The target is an M20/M25/M40 family metallo-hydrolase from the Terrabacteria group: MTLDELYCDLHSHPELSFEETRTAAIAAEELRAAGFGVIEGIGTTRVVGVLRNGSGPTVLLRADMDALPVVEATGLAYASTTSGVMHACGHDVHVACLIGATRELAATRAEWSGTVVAVFQPAEEV

The starting design is a 77-residue minibinder: MEEKLKRRARLLVKFFKKFVKENPDLDDFLSEMELGSSEDDDEDEEEQVEEVLEKFKKAIESGDPKYVSGELNLSIN

A model of the two together, with the target as the first chain:
């Protein structure tokens, strides 16, 4: 699945805060496919992936998953199919980009040393 | 859109690789926590994740130069 296909899929199926089960499942699947160790369903919909690649620092990278209660009127071919819900803050782009980064890091392990922790975070209201 | 998404992902990767290369002396505190494919039972997964996140939070609050927040969010436009 290309990043554009992933983005379009996420954009067309937005999920409100704490209801991001579909997005979380996709993120977990993508992390596992890239070779990350994955823990999902933590608390609510949070997904955490870890890729250990030798000694060095640990860096946490995060993308929020939630969409907003906004009616989409963009006319896009991949516009939201969920009535009254749209990714109006671009979290779908953030999810796709983080997945892209995890793919690249896994594919280039010879070029770095350390640990990456990828967090796909449900809505952060506090 | 594919090329824009790939470019943003590559920027994140480039930042990560530069950070880990320039800070080789930062100990990670995850070496004793078997997150993911560890020997731990599944029942401990939630506790392990919360422990990791809490350690990052404490490290940032302490201002210890050994601990750095690598939380990176890409903005649209």

The site combines a helical surface of the target, including His94, Cys97, Ala101 and Leu105, with a strand running from Thr58 to Ala63. The binder's first helix lies across this surface and reaches the target's Trp112, while its first strand also faces the site. All structures and binding effects described here are model predictions, untested by experiment.

The first step, A9V in the binder's first helix, is predicted to be neutral. Alanine contacts the target's Cys97, Gly100 and Ala101, whereas valine keeps Cys97 and Gly100 but leaves Ala101. The substitution is not retained.

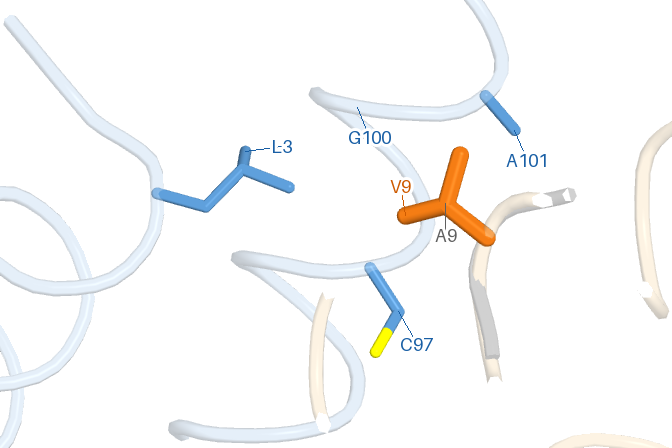
A9V near target Cys97, Gly100 and Ala101, with the old side chain in gray, the new one in orange and target residues in blue. Dashes in these pictures mark polar contacts in a single prediction; the text counts only contacts that most of the models share.

With S31V, in the binder's first strand, predicted affinity increases greatly. Serine only grazes the target's Arg52, but valine rests against Val59 and forms a backbone hydrogen bond with Leu60. The pose shifts, bringing binder Phe15 against target Leu61 and binder Glu32 into a salt bridge with target Arg62. Valine favors extended conformations and probably helps the binder and target strands pair. This variant becomes the working design.

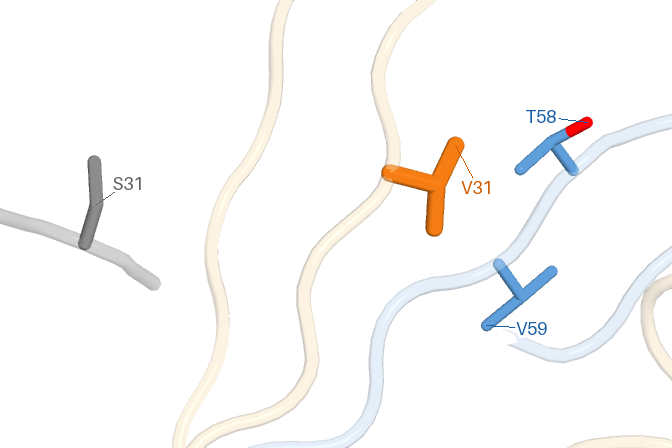
S31V near target Thr58 and Val59, with the old binder laid onto the new pose.

Further along that strand, S37P is predicted to be deleterious. Serine hydrogen-bonds to the target's His94 and the backbone of Cys89, while proline merely brushes His94. Having neither a hydroxyl nor a backbone NH, proline cannot act as a donor, which may explain the decline.

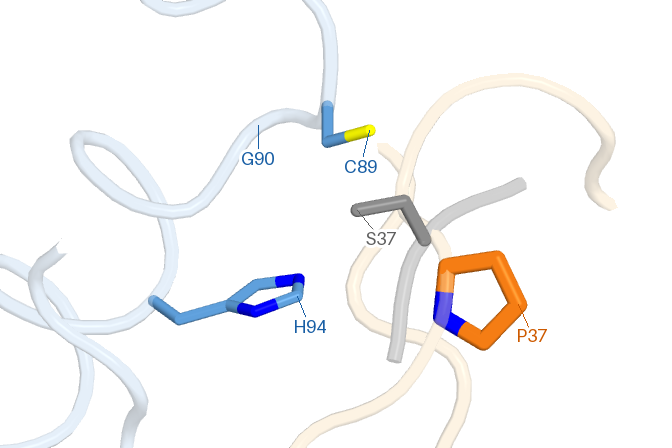
S37P beside target Cys89, Gly90 and His94.

V31Y greatly reduces predicted binding. Tyrosine keeps valine's contacts with the target's Val59 and Leu60, but the pose shifts, separating binder Phe15 from target Leu61 and binder Ser37 from target Cys89. The ring is probably too bulky for the arrangement that valine allows.

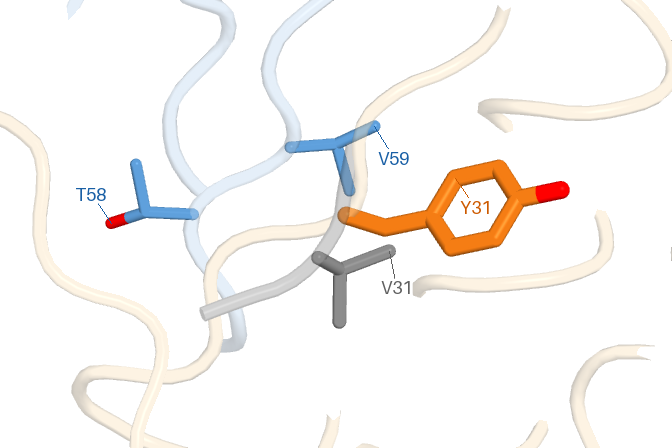
V31Y beside target Thr58 and Val59.

Predicted affinity also decreases sharply with L35H, in the same strand. Histidine preserves leucine's backbone hydrogen bond to the target's Arg62 and its contact with His94, while adding a hydrogen bond to the His94 backbone and contacts with Cys97 and Leu98. Binder Phe15, however, leaves target Leu61. The new contacts may not repay the cost of placing a polar ring among largely nonpolar groups.

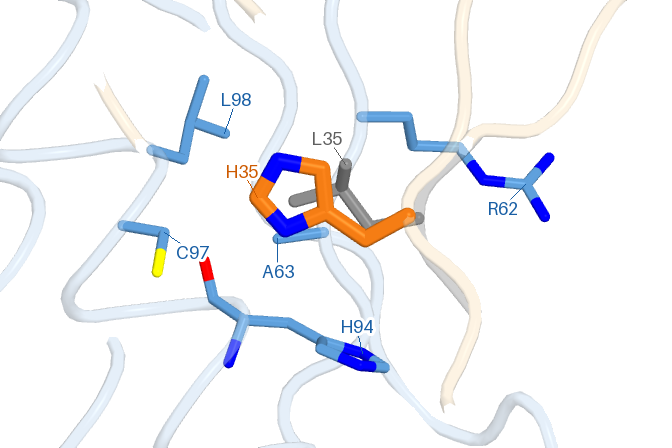
L35H among target Arg62, His94, Cys97 and Leu98.

In the first helix, F16Y leaves predicted binding essentially unchanged. Both rings sit against the target's Val59, Leu105, Trp112, Thr115 and Val116, and tyrosine adds a hydrogen bond to the Thr115 backbone. That bond may simply offset the removal of water from the hydroxyl. The working design keeps phenylalanine.

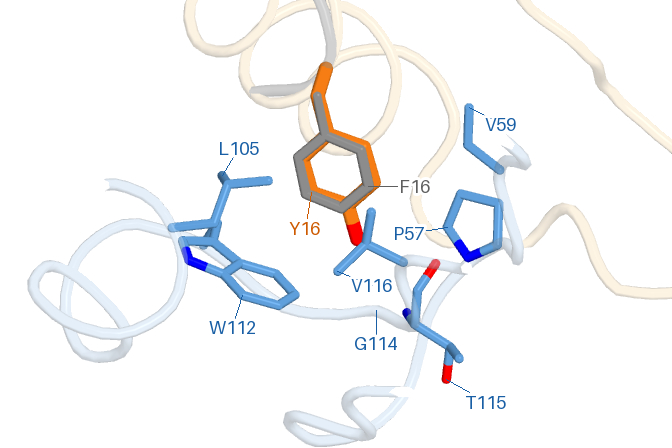
F16Y among target Val59, Leu105, Trp112, Thr115 and Val116.

The S37G step reduces predicted binding. Glycine gives up serine's hydrogen bonds to the target's Cys89 and His94, keeping only a marginal contact with the latter. Since rigid proline and flexible glycine both fare worse, the missing hydroxyl is a plausible common cause.

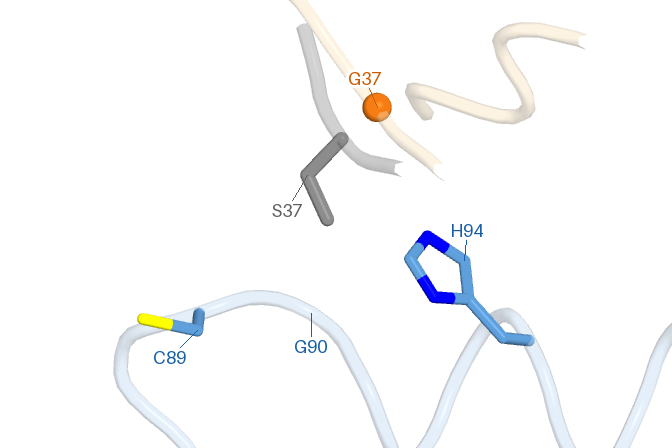
S37G beside target Cys89, Gly90 and His94.

L12N, in the first helix, is predicted to be strongly deleterious. Leucine lies against the target's Leu98 and Ala101, whereas asparagine hardly reaches Ala101. A shorter, polar side chain presumably leaves this hydrophobic patch poorly covered.

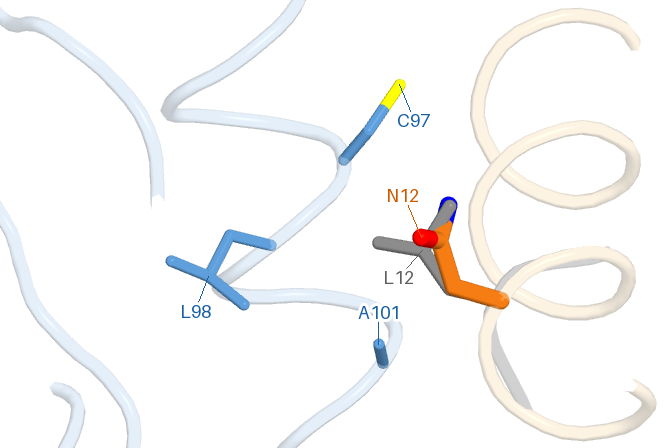
L12N near target Cys97, Leu98 and Ala101.

One helical turn away, A9F decreases predicted affinity. Phenylalanine extends alanine's contacts with the target's Cys97 and Gly100 to include Leu3, Ala101 and Glu104, and binder Arg10 gains a salt bridge with Glu104. Binder Glu2 meanwhile loses contact with target Thr2 and Leu3. Despite its reach, the ring may crowd the closely apposed helices.

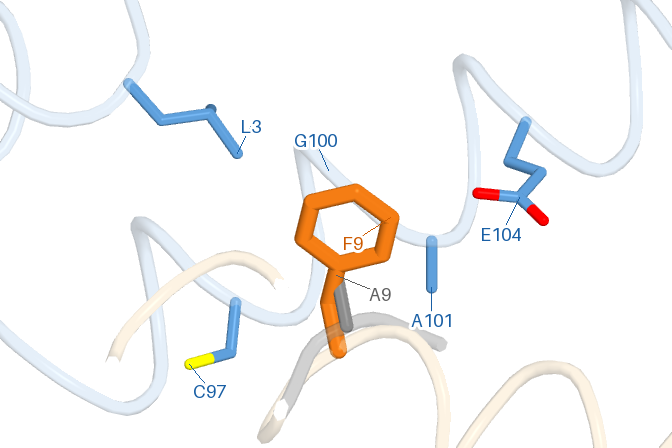
A9F among target Leu3, Cys97, Gly100, Ala101 and Glu104.

A9V, now made alongside Val31, is predicted to be beneficial and enters the working design. Valine touches the same target residues as alanine, Cys97 and Gly100, so the contacts do not explain the gain. Binder Glu2 again leaves target Thr2 and Leu3, suggesting that this loss alone does not account for the A9F result. Valine may fill the space better in the shifted pose, which would explain why it was neutral before S31V.

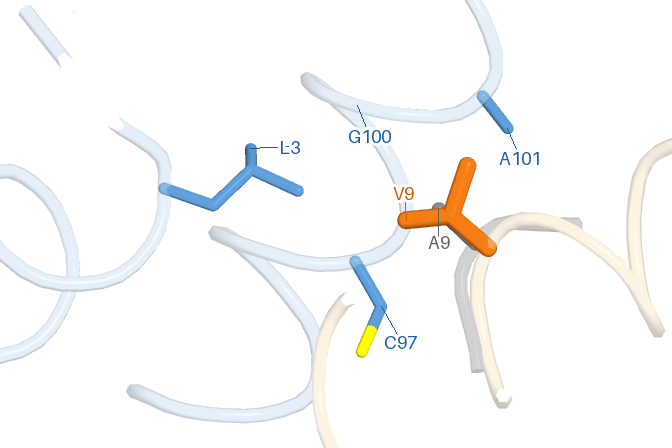
A9V near target Leu3, Cys97, Gly100 and Ala101.

Predicted binding is reduced by M33I, in the first strand. Like methionine, isoleucine contacts the target's Leu61 and forms backbone hydrogen bonds with Leu60 and Arg62. Binder Phe15 loses its contact with Leu61, however, perhaps because the branched side chain accommodates its neighbors less readily than flexible methionine.

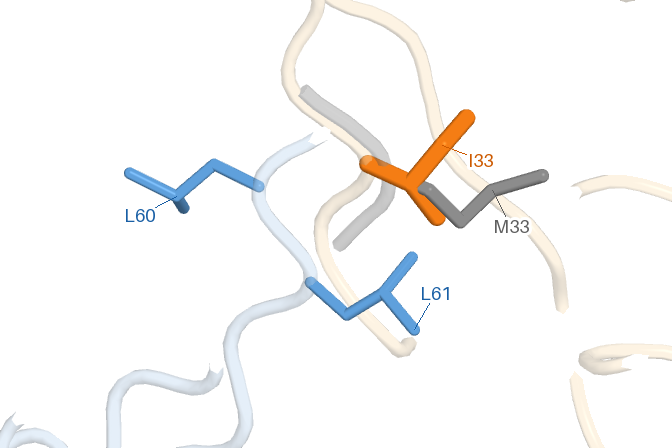
M33I beside target Leu60 and Leu61.

G36T, in the same strand, is predicted to be deleterious. The backbone hydrogen bond to the target's His94 persists, but binder Glu34 now lies near target Asp64. Repulsion between these acids could contribute, as could the loss of glycine's conformational freedom.

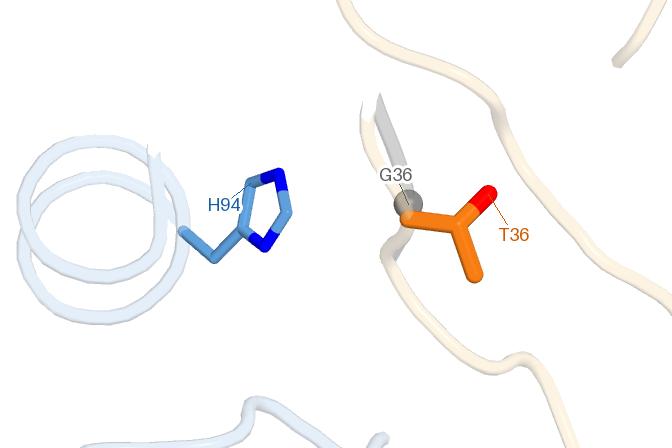
G36T beside target His94.

M33D causes a large decrease in predicted affinity. Aspartate loses methionine's contact with the target's Leu61 and its backbone bonds to Leu60 and Arg62, only skimming Arg62, His94 and Cys97. The pose shifts, and binder Phe29 pairs with target Thr58 and Leu60 instead. A charged residue with low strand propensity appears incompatible with the previous pairing.

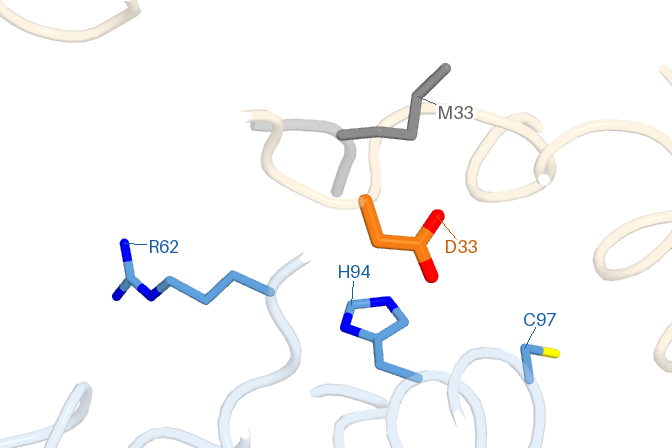
M33D near target Arg62, His94 and Cys97, with the old binder laid onto the new pose.

With F16M, predicted binding is greatly reduced. Methionine retains phenylalanine's contacts with the target's Val59, Leu105, Trp112 and Val116, but not Thr115. Given that tyrosine is tolerated, this pocket seems to need the breadth and rigidity of an aromatic ring as well as hydrophobicity.

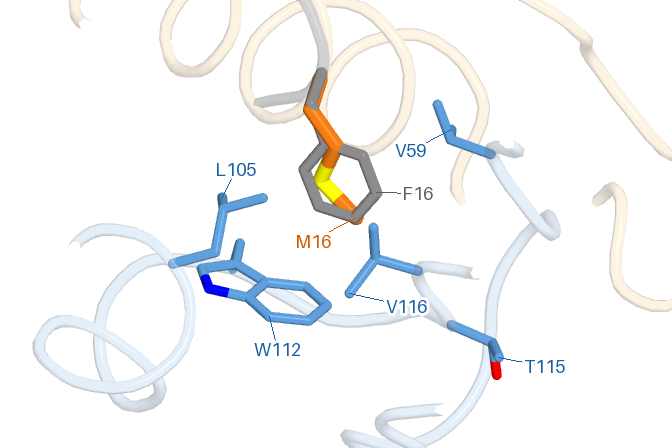
F16M among target Val59, Leu105, Trp112, Thr115 and Val116.

The S37L step is predicted to be highly deleterious. Leucine presses against the target's Cys89, Gly90 and His94 but makes none of serine's hydrogen bonds. It shares this deficit with proline and glycine, and its bulk may account for the larger penalty.

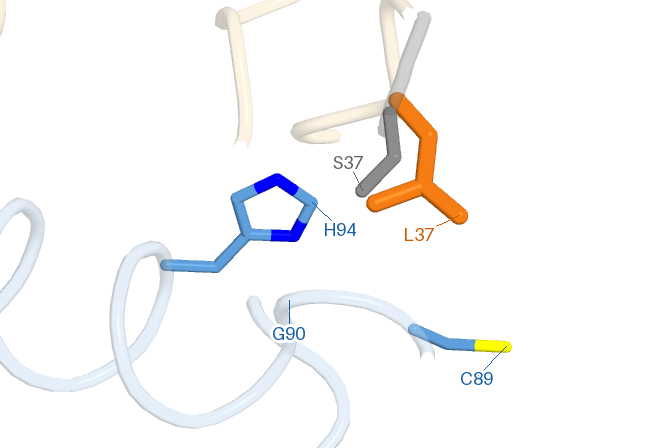
S37L beside target Cys89, Gly90 and His94.

D27F, in the loop preceding the first strand, decreases predicted affinity sharply. Neither side chain contacts the target consistently, so direct interactions offer no explanation. Elsewhere, the binder's Phe15, Phe16 and Phe19 lose contact with the target's Leu61, Thr115 and Pro57, respectively. Aspartate may support a loop shape that holds the helix and strand in position.

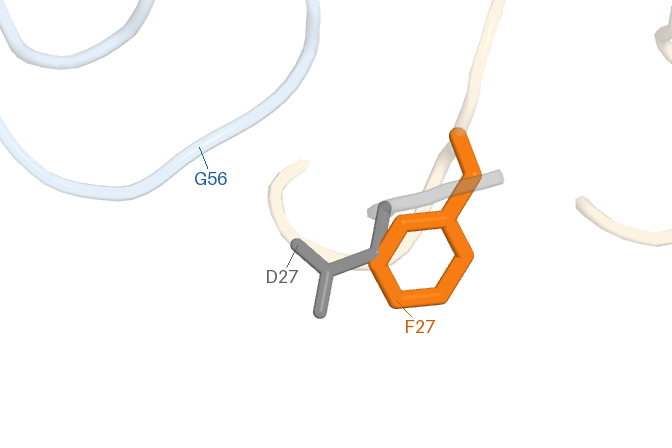
D27F near target Gly56.

Predicted binding is much reduced by E32R, in the first strand. Both side chains lie against the target's Leu60, but glutamate's salt bridge with target Arg62 gives way to adjacent positive charges. The switch from attraction to repulsion is the likely cause.

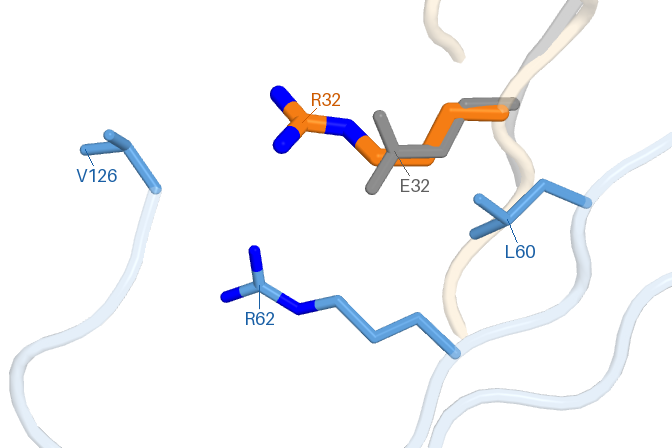
E32R near target Leu60, Arg62 and Val126.

The best design overall carries S31V and A9V, and its predicted affinity is far higher than that of the starting design, with a confidently modelled interface: MEEKLKRRVRLLVKFFKKFVKENPDLDDFLVEMELGSSEDDDEDEEEQVEEVLEKFKKAIESGDPKYVSGELNLSIN

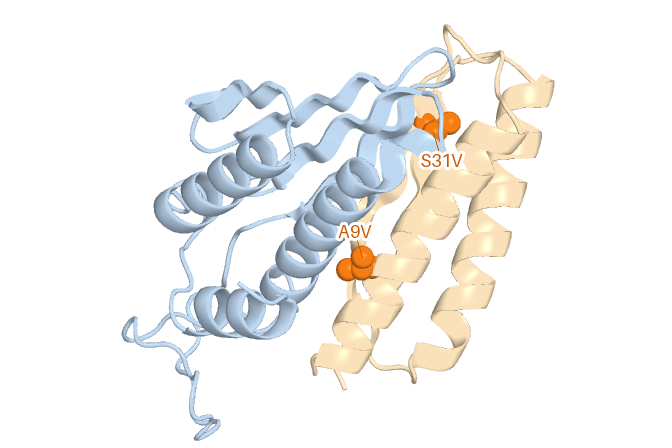
The final complex, with the target in pale blue, the binder in pale orange and the side chains that differ from the start as orange spheres.

Against this target, the predictions favor a binder strand paired with the target's Leu60 and Arg62. That strand does best with compact valine at position 31, methionine at 33, leucine at 35 and glycine at 36. It also benefits from glutamate at 32, opposite target Arg62, and serine at 37, hydrogen-bonded to target Cys89 and His94. The accompanying helix is best served by a modest nonpolar side chain such as valine at 9, leucine at 12, and phenylalanine or tyrosine at 16, in the pocket lined by target Val59, Leu105 and Trp112. Binder Asp27 is worth keeping despite its lack of steady contact. The predictions disfavor aromatic bulk at 9, 27 and 31, polar replacements at 12, 33 and 35, positive charge at 32, and loss of the ring at 16 or the hydroxyl at 37, even where a substitution adds contacts.